# Fitting a minibinder to a Dyadobacter thioredoxin-like fold

How does a small helical protein grip a surface made largely of loops, where aromatic rings lie among charged side chains? Burying rings pays, but taking water from a charge or a backbone group is costly unless a new partner replaces it. That is the problem posed by our target, a thioredoxin-like fold domain-containing protein from Dyadobacter.

Target sequence: MISMVLVFLTNIFTPFSHELAAQSIPVVTRNVVAEKTKFIVFSGSDWCKSCIRFRKKVLSDPAFETFAKENLDVVVADFPQRIKLPKEVVEQNEALAEKYNPKGVFPNLVLISPNGSHSEIIEYSNQTPQEFVNELKNYLQRLNE

Starting minibinder, 79 residues: SKKSIVEFVKFFLEMAKEMSEEDREAFEDFFEEMLKKMSHRDRRYLLQRFEYDPPGYRWFIRRAFRRFRKREGEEEEKQ

Predicted complex (target, then binder):
């Protein structure tokens, strides 16, 4: 059984380690099942003043970046008014907004549990980066409970 | 004219940017009521006109039409 799995994986992923292939099964299963919490930012990058402020003050701050790297899959769903985006990106962003931003609020900041069963809206009201990160930590604790 | 409708929609959207969430929802509800009163031809023209505009204009127009069509489908299903 392990030999068959190892042969299959090495035929597809050579030159990678055979030892890693045996250990990869749990990691692959974990990656497929255990996704991170998603953080979706609905933004208007070239017209929305509060969206621009949020990006400059929170998204680019080291406190947020460090926390997000460990805990979140961050998605920026952008709706610019002065530039075009690839059609596939536009359609993906519109599909997300139809599901998670039906009121069309900008910015709208949505946390989604890894299995998609629960979502929370986080309000941006000019919190400092650390205050915002602390709010995210509280939401993640509730989602895990 | 059809050009006048397009310029009105752009002006409408510029006004909405400065509104609170509550005011914007009421403003958008008004826009959706306006869509109900348009002919099918004028609605199609509006969709086509904004097909190639930047995503922010396209999103608002398409969102309004999706909400309008969804409400019509729900009303027909209930009858």
């Amino acid at each position: 059984m392990i030999s068959m799995v190892l042969v299959f994986l090495t035929n597809i992923f050579t030159p990678f380690s055979h030892e890693l292939a045996a250990q990869s099964i749990p990691v692959v299963t974990r990656n497929v099942v255990a996704e991170k919490t998603k953080f979706i930012v609905f933004s208007g990058s070239d017209w929305c003043k509060s969206c621009i402020r949020f990006r400059k003050k929170v998204l680019s701050d080291p406190a947020f970046e460090t926390f997000a790297k460990e805990n979140l899959d961050v998605v920026v769903a952008d709706f610019p008014q002065r530039i075009k985006l690839p059609k596939e990106v536009v359609e993906q962003n519109e599909a997300l907004a139809e599901k998670y931003n039906p009121k069309g609020v900008f910015p709208n900041l949505v946390l989604i549990s890894p299995n998609g069963s629960h979502s929370e809206i986080i309000e941006y009201s000019n919190q400092t980066p650390q205050e915002f990160v602390n709010e995210l930590k509280n939401y993640l604790q509730r989602l895990n409970e | 004219s059809k050009k006048s409708i397009v310029e009105f929609v752009k002006f409408f959207l510029e006004m909405a940017k400065e509104m609170s969430e509550e005011d914007r929802e009421a403003f958008e509800d008004f826009f959706e009521e306006m869509l109900k009163k348009m002919s099918h031809r004028d609605r199609r023209y509006l969709l086509q006109r904004f097909e190639y505009d930047p995503p922010g204009y396209r999103w608002f127009i398409r969102r309004a039409f999706r909400r309008f069509r969804k409400r019509e489908g729900e009303e027909e299903e209930k009858q």

Every structure and every effect on binding here is computed by a predictive model, and none is measured. Each step mutates the baseline, the best binder so far. We begin with the starting design, which has no reliable placement on the target.

## Step 1: phenylalanine in place of Arg58

Q: Is this variant predicted to bind less or more avidly than the baseline?

A: Less avidly. The binder's fourth helix trades a charge for an aromatic ring, but neither version docks convincingly, so contacts cannot explain the decline.

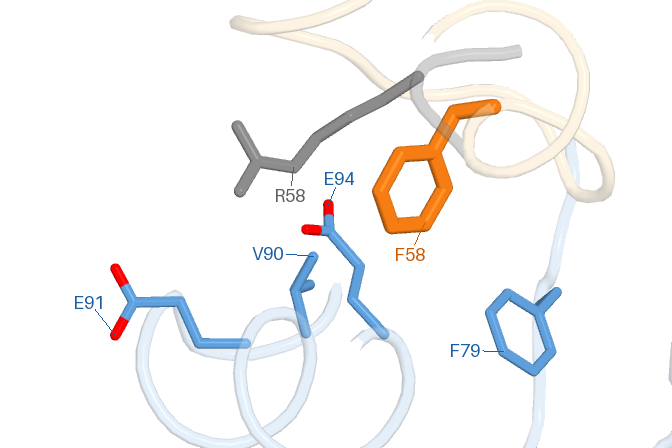
Phenylalanine (orange) in place of Arg58 (gray), with target Phe79, Val90, Glu91 and Glu94 (blue). These views use one predicted model apiece and draw its polar contacts as dashes; a bond that most other predictions lack is treated as absent in the text.

## Step 2: glutamate in place of Ser4, arginine in place of Pro55, valine in place of Tyr57

Q: Should we expect this variant to keep, gain or lose binding?

A: It is likely to lose binding. The first and fourth helices each acquire a charge, and the fourth loses an aromatic ring. With placement still uncertain, the cause is unknown.

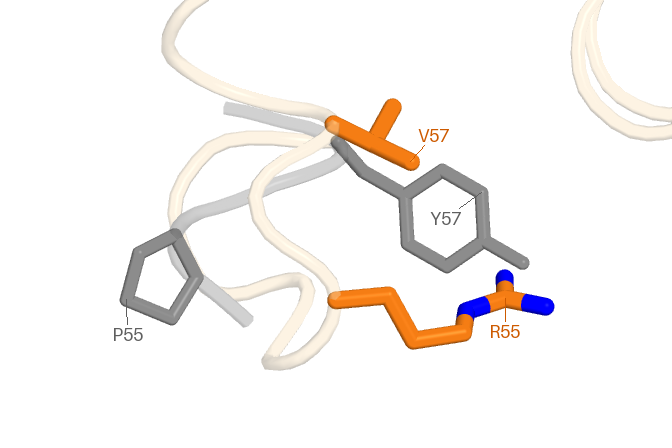
Arginine in place of Pro55 and valine in place of Tyr57, with the binders superimposed.

## Step 3: proline in place of Glu14, glutamine in place of Glu28, histidine in place of Tyr52

Q: True or false: these mutations are predicted to favor binding?

A: False; predicted binding is about the same. The first two helices each lose an acid and a loop changes its ring, yet no dependable interface appears. The baseline stays.

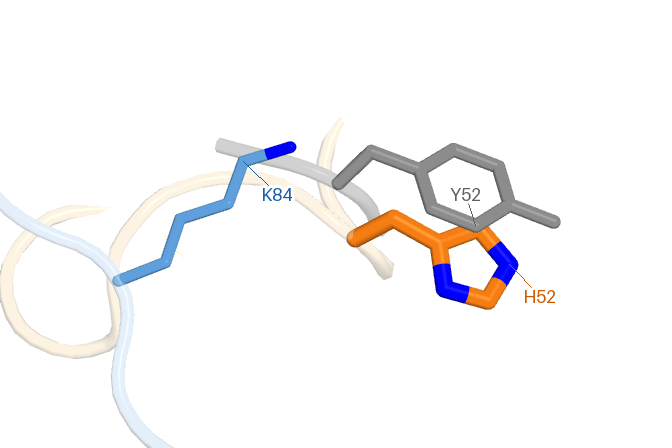
Histidine in place of Tyr52, with target Lys84.

## Step 4: methionine in place of Pro54

Q: What is the expected effect of methionine here?

A: It is expected to diminish binding. Removing proline may loosen this binder loop, though we have no trustworthy contacts to support that idea.

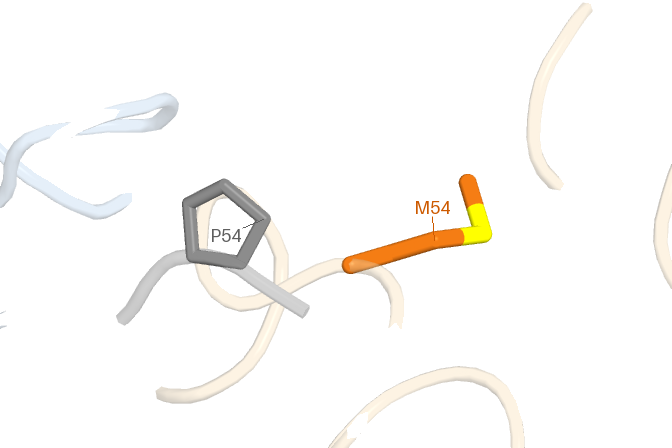
Methionine in place of Pro54, with the binders superimposed.

## Step 5: methionine in place of Lys17, leucine in place of Pro55, arginine in place of Trp59

Q: Is this variant modelled as a tighter or a looser binder?

A: Looser. A loop loses a charge, while the fourth helix gains one and gives up two rings. Docking remains unresolved, leaving the result unexplained.

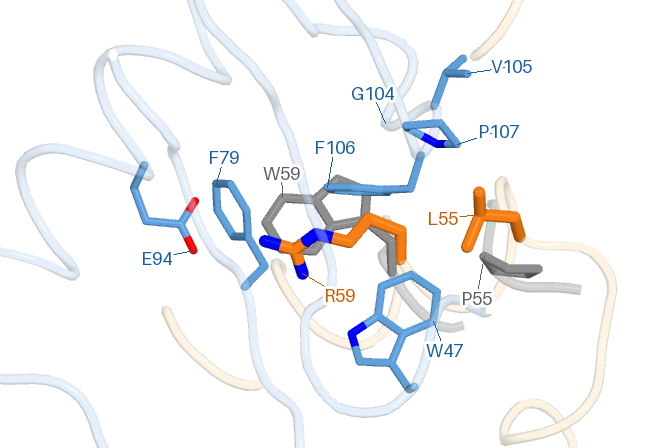
Arginine in place of Trp59 and leucine in place of Pro55, superimposed, with target Trp47, Phe79 and Phe106.

## Step 6: alanine in place of Lys17, alanine in place of Glu33, phenylalanine in place of Trp59

Q: Do you predict less or more avid binding?

A: More avid, by the computation, and all three mutations enter the baseline. The binder now has a definite position. Its Phe59, on the fourth helix, nestles against target Phe79, Ala97, Gly104 and Phe106. Its loop residue Ala17 touches target Trp47, while Ala33, on its second helix, makes no lasting contact.

Phenylalanine plausibly suits this nonpolar pocket better than bulky tryptophan or charged arginine, but the three mutations arrive together, so none takes sole credit.

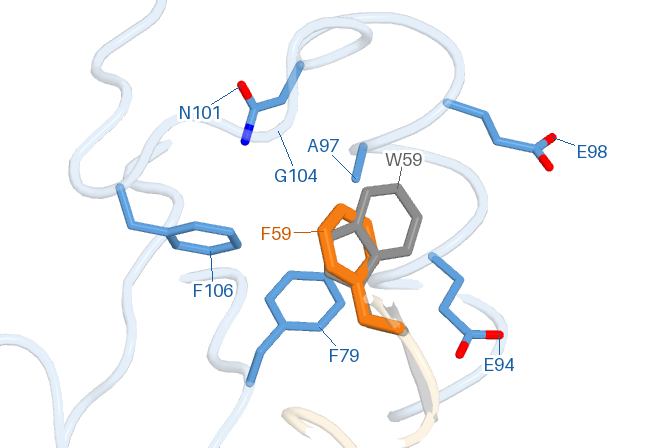
Phenylalanine in place of Trp59, with target Phe79, Ala97, Gly104 and Phe106.

## Step 7: lysine in place of Val6, alanine in place of Glu18, lysine in place of Arg62

Q: Is this variant likely to keep, gain or lose binding?

A: Likely to lose a great deal, along with its defined placement. In the baseline, loop residue Glu18 rests against target Lys49, and Arg62, on the fourth helix, forms a salt bridge with target Glu94. Binder Val6 has no regular target partner, but a charge there might disturb the first helix's packing. We cannot separate these effects here.

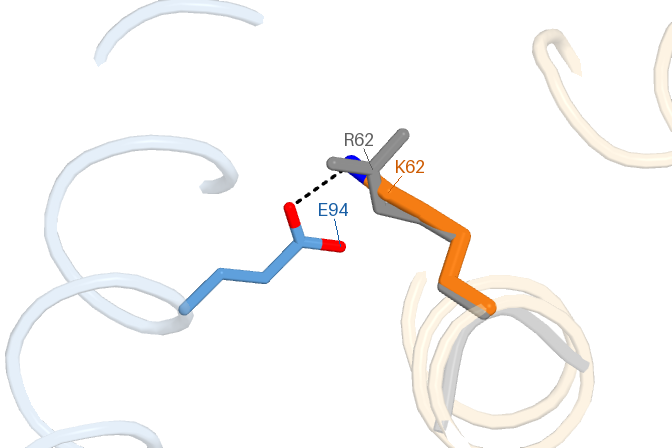
Lysine in place of Arg62, with target Glu94.

## Step 8: arginine in place of Pro55

Q: True or false: arginine here is predicted to favor binding?

A: False; it is predicted to disfavor binding strongly. Binder Pro55, at the start of the fourth helix, fits against target Phe79, Pro80, Leu85 and Val90. With arginine, no reliable complex emerges. A long, charged chain probably suits this greasy patch poorly.

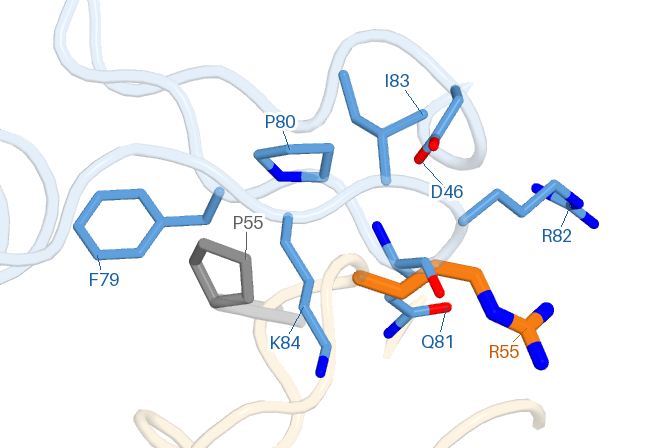
Arginine in place of Pro55, overlaid on the baseline, with target Phe79, Pro80 and Gln81.

## Step 9: arginine in place of Pro55, glutamine in place of Tyr57, methionine in place of Arg63

Q: What effect should we expect from these fourth-helix mutations?

A: They are expected to diminish binding sharply, and docking becomes uncertain. In the baseline, Tyr57 leans on target Gln81, and Arg63 hydrogen-bonds to the backbone of target Pro102 and Lys103, which methionine's side chain cannot do. Arginine at 55 is very damaging alone, so the cost of the other two is hidden.

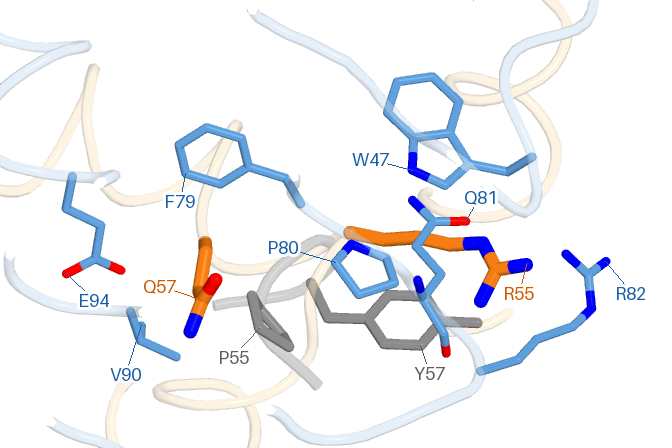
Arginine in place of Pro55 and glutamine in place of Tyr57, overlaid on the baseline, with target Phe79, Pro80 and Gln81.

## Step 10: serine in place of Phe60

Q: Does serine make a tighter or a looser predicted binder?

A: Far looser. Binder Phe60 reaches from the fourth helix to target Trp47 and Phe106. Small, polar serine presumably cannot cover those rings, and the variant finds no settled position.

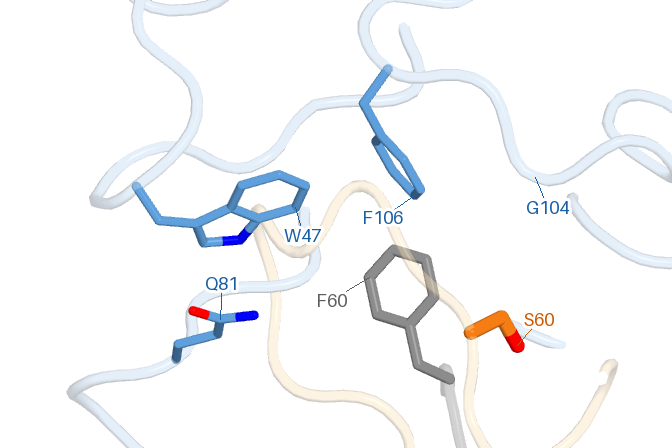
Serine in place of Phe60, overlaid on the baseline, with target Trp47 and Phe106.

## Step 11: lysine in place of Glu21, tyrosine in place of Phe59, methionine in place of Phe60

Q: Is this variant computed to bind less or more avidly?

A: Much less avidly, with no clear placement. Glu21, on the binder's second helix, pairs with target Lys103 and touches target Val105, so lysine could bring repulsion. Tyrosine adds a hydroxyl to a ring in nonpolar surroundings, and methionine removes the neighboring aromatic face. Any of these could contribute.

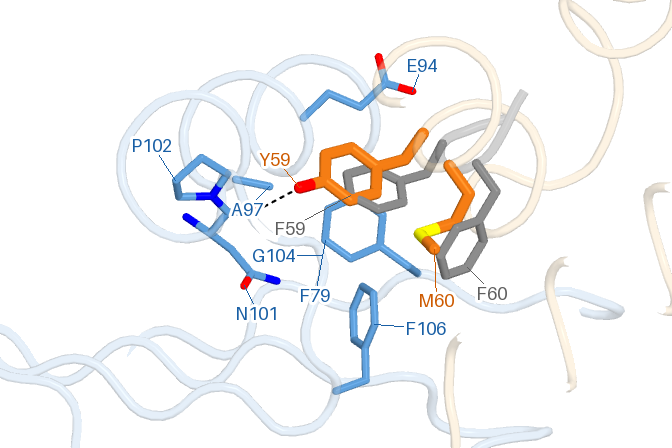
Tyrosine in place of Phe59 and methionine in place of Phe60, with target Phe79, Ala97 and Phe106.

## Step 12: isoleucine in place of Arg62

Q: Would you expect binding to be kept, gained or lost?

A: A large loss is predicted. Isoleucine cannot reproduce the salt bridge to target Glu94, and the complex becomes ill-defined. That acid appears to need a positive partner here.

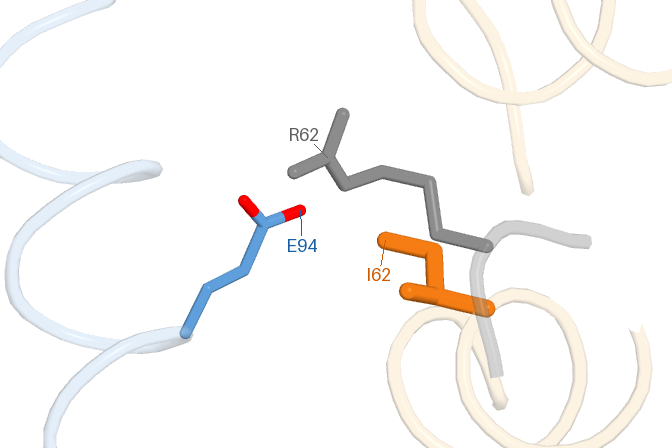
Isoleucine in place of Arg62, overlaid on the baseline, with target Glu94.

## Step 13: tyrosine in place of Pro55

Q: True or false: tyrosine here would favor binding in the model?

A: False; modelled binding falls steeply, and placement is unreliable. Since uncharged tyrosine also fails, charge is probably not the whole problem at this position. The patch around target Pro80 and Leu85 may demand compactness, or proline may shape the start of the binder's helix.

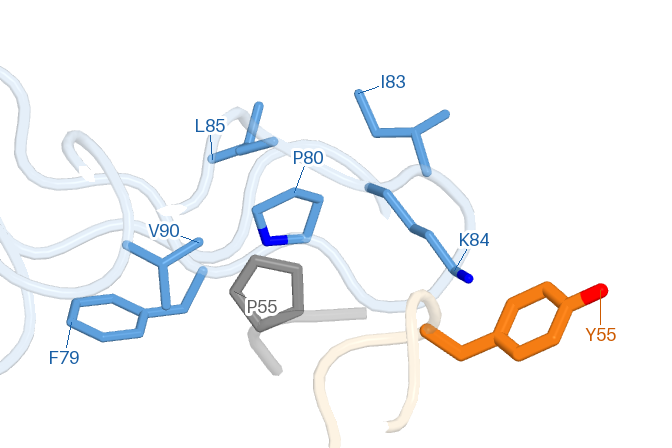
Tyrosine in place of Pro55, overlaid on the baseline, with target Phe79, Pro80, Leu85 and Val90.

## Step 14: glutamate in place of Arg63

Q: What is the expected effect of this charge reversal?

A: Greatly diminished binding is expected, without a dependable complex. Binder Arg63 lies along target Lys103 and donates hydrogen bonds to the backbone there and at target Pro102. Glutamate offers acceptors instead, a likely mismatch for carbonyl oxygens.

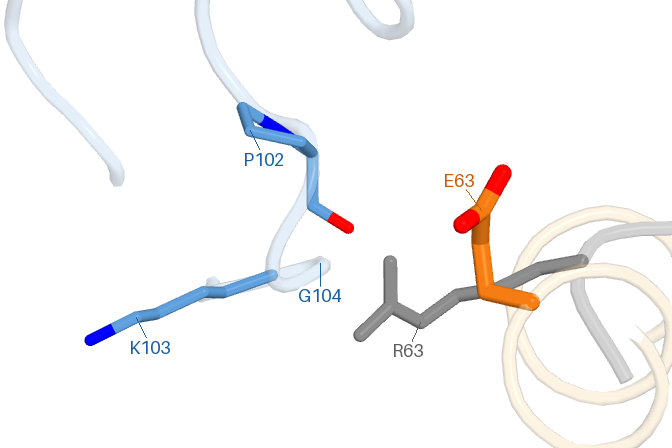
Glutamate in place of Arg63, with target Pro102, Lys103 and Gly104.

## Step 15: methionine in place of Phe59

Q: Is the methionine variant predicted to be tighter or looser?

A: Much looser, and it no longer docks convincingly. Methionine is hydrophobic too, so the pocket lined by target Phe79 and Phe106 seems to call for a flat, rigid ring.

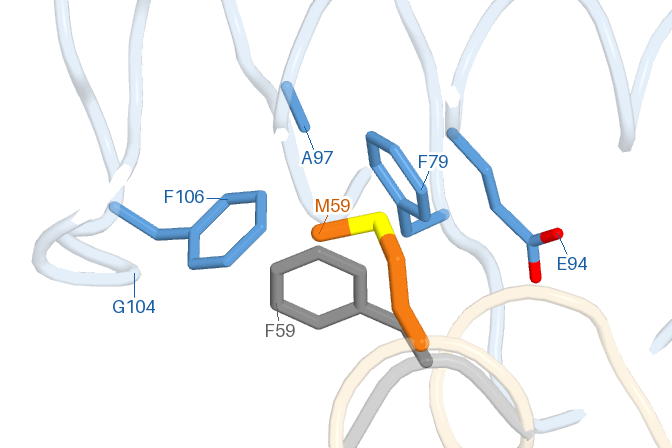
Methionine in place of Phe59, overlaid on the baseline, with target Phe79, Ala97 and Phe106.

## Step 16: lysine in place of Arg62

Q: Is the lysine variant predicted to bind less or more avidly?

A: Far more avidly, and it becomes the baseline. Lysine keeps the salt bridge to target Glu94, while contacts shift elsewhere. Binder Ala17 leaves target Trp47 to rest against target Lys49, forming a backbone-to-backbone hydrogen bond. Binder Glu18 trades its contact with that lysine for a hydrogen bond to target Ser50, and binder Arg58 loses its packing against target Glu94.

The shorter side chain may let the binder settle differently, though the contacts do not establish why. Looking back, the loss in step 7 probably involves the mutations at binder Val6, Glu18 or both.

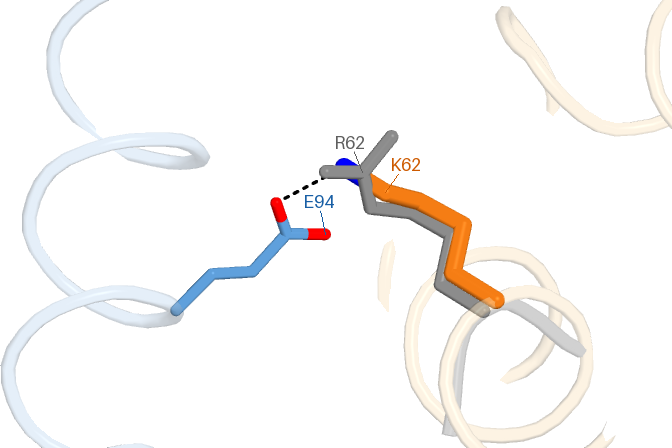
Lysine in place of Arg62, with target Glu94.

## What this target wants from a binder

The best design is predicted to bind far better than the start. It carries alanine in place of both Lys17 and Glu33, phenylalanine in place of Trp59, and lysine in place of Arg62.

Final sequence: SKKSIVEFVKFFLEMAAEMSEEDREAFEDFFEAMLKKMSHRDRRYLLQRFEYDPPGYRFFIKRAFRRFRKREGEEEEKQ

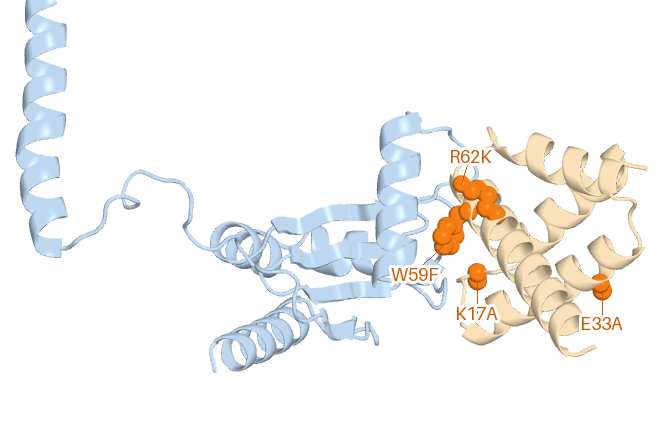
The final complex, with the target pale blue, the binder pale orange and the mutated side chains as orange spheres.

The predictions favor a nonpolar center on the binder's fourth helix: compact proline at 55 against target Phe79, Pro80, Leu85 and Val90, phenylalanine at 59 against target Phe79, Ala97, Gly104 and Phe106, and phenylalanine at 60 against target Trp47 and Phe106.

Beside it, they favor a positive charge at 62 for target Glu94, with lysine preferred to arginine, and arginine at 63 for the target's backbone. In the final model, binder Ala17, Glu18 and Met19 add hydrogen bonds from a loop, and binder Glu21 and Arg24 engage target Lys103, although no step isolates these contributions.

The predictions argue against large side chains at 55, losing the ring at 59 or 60, removing the charge at 62 and reversing it at 63.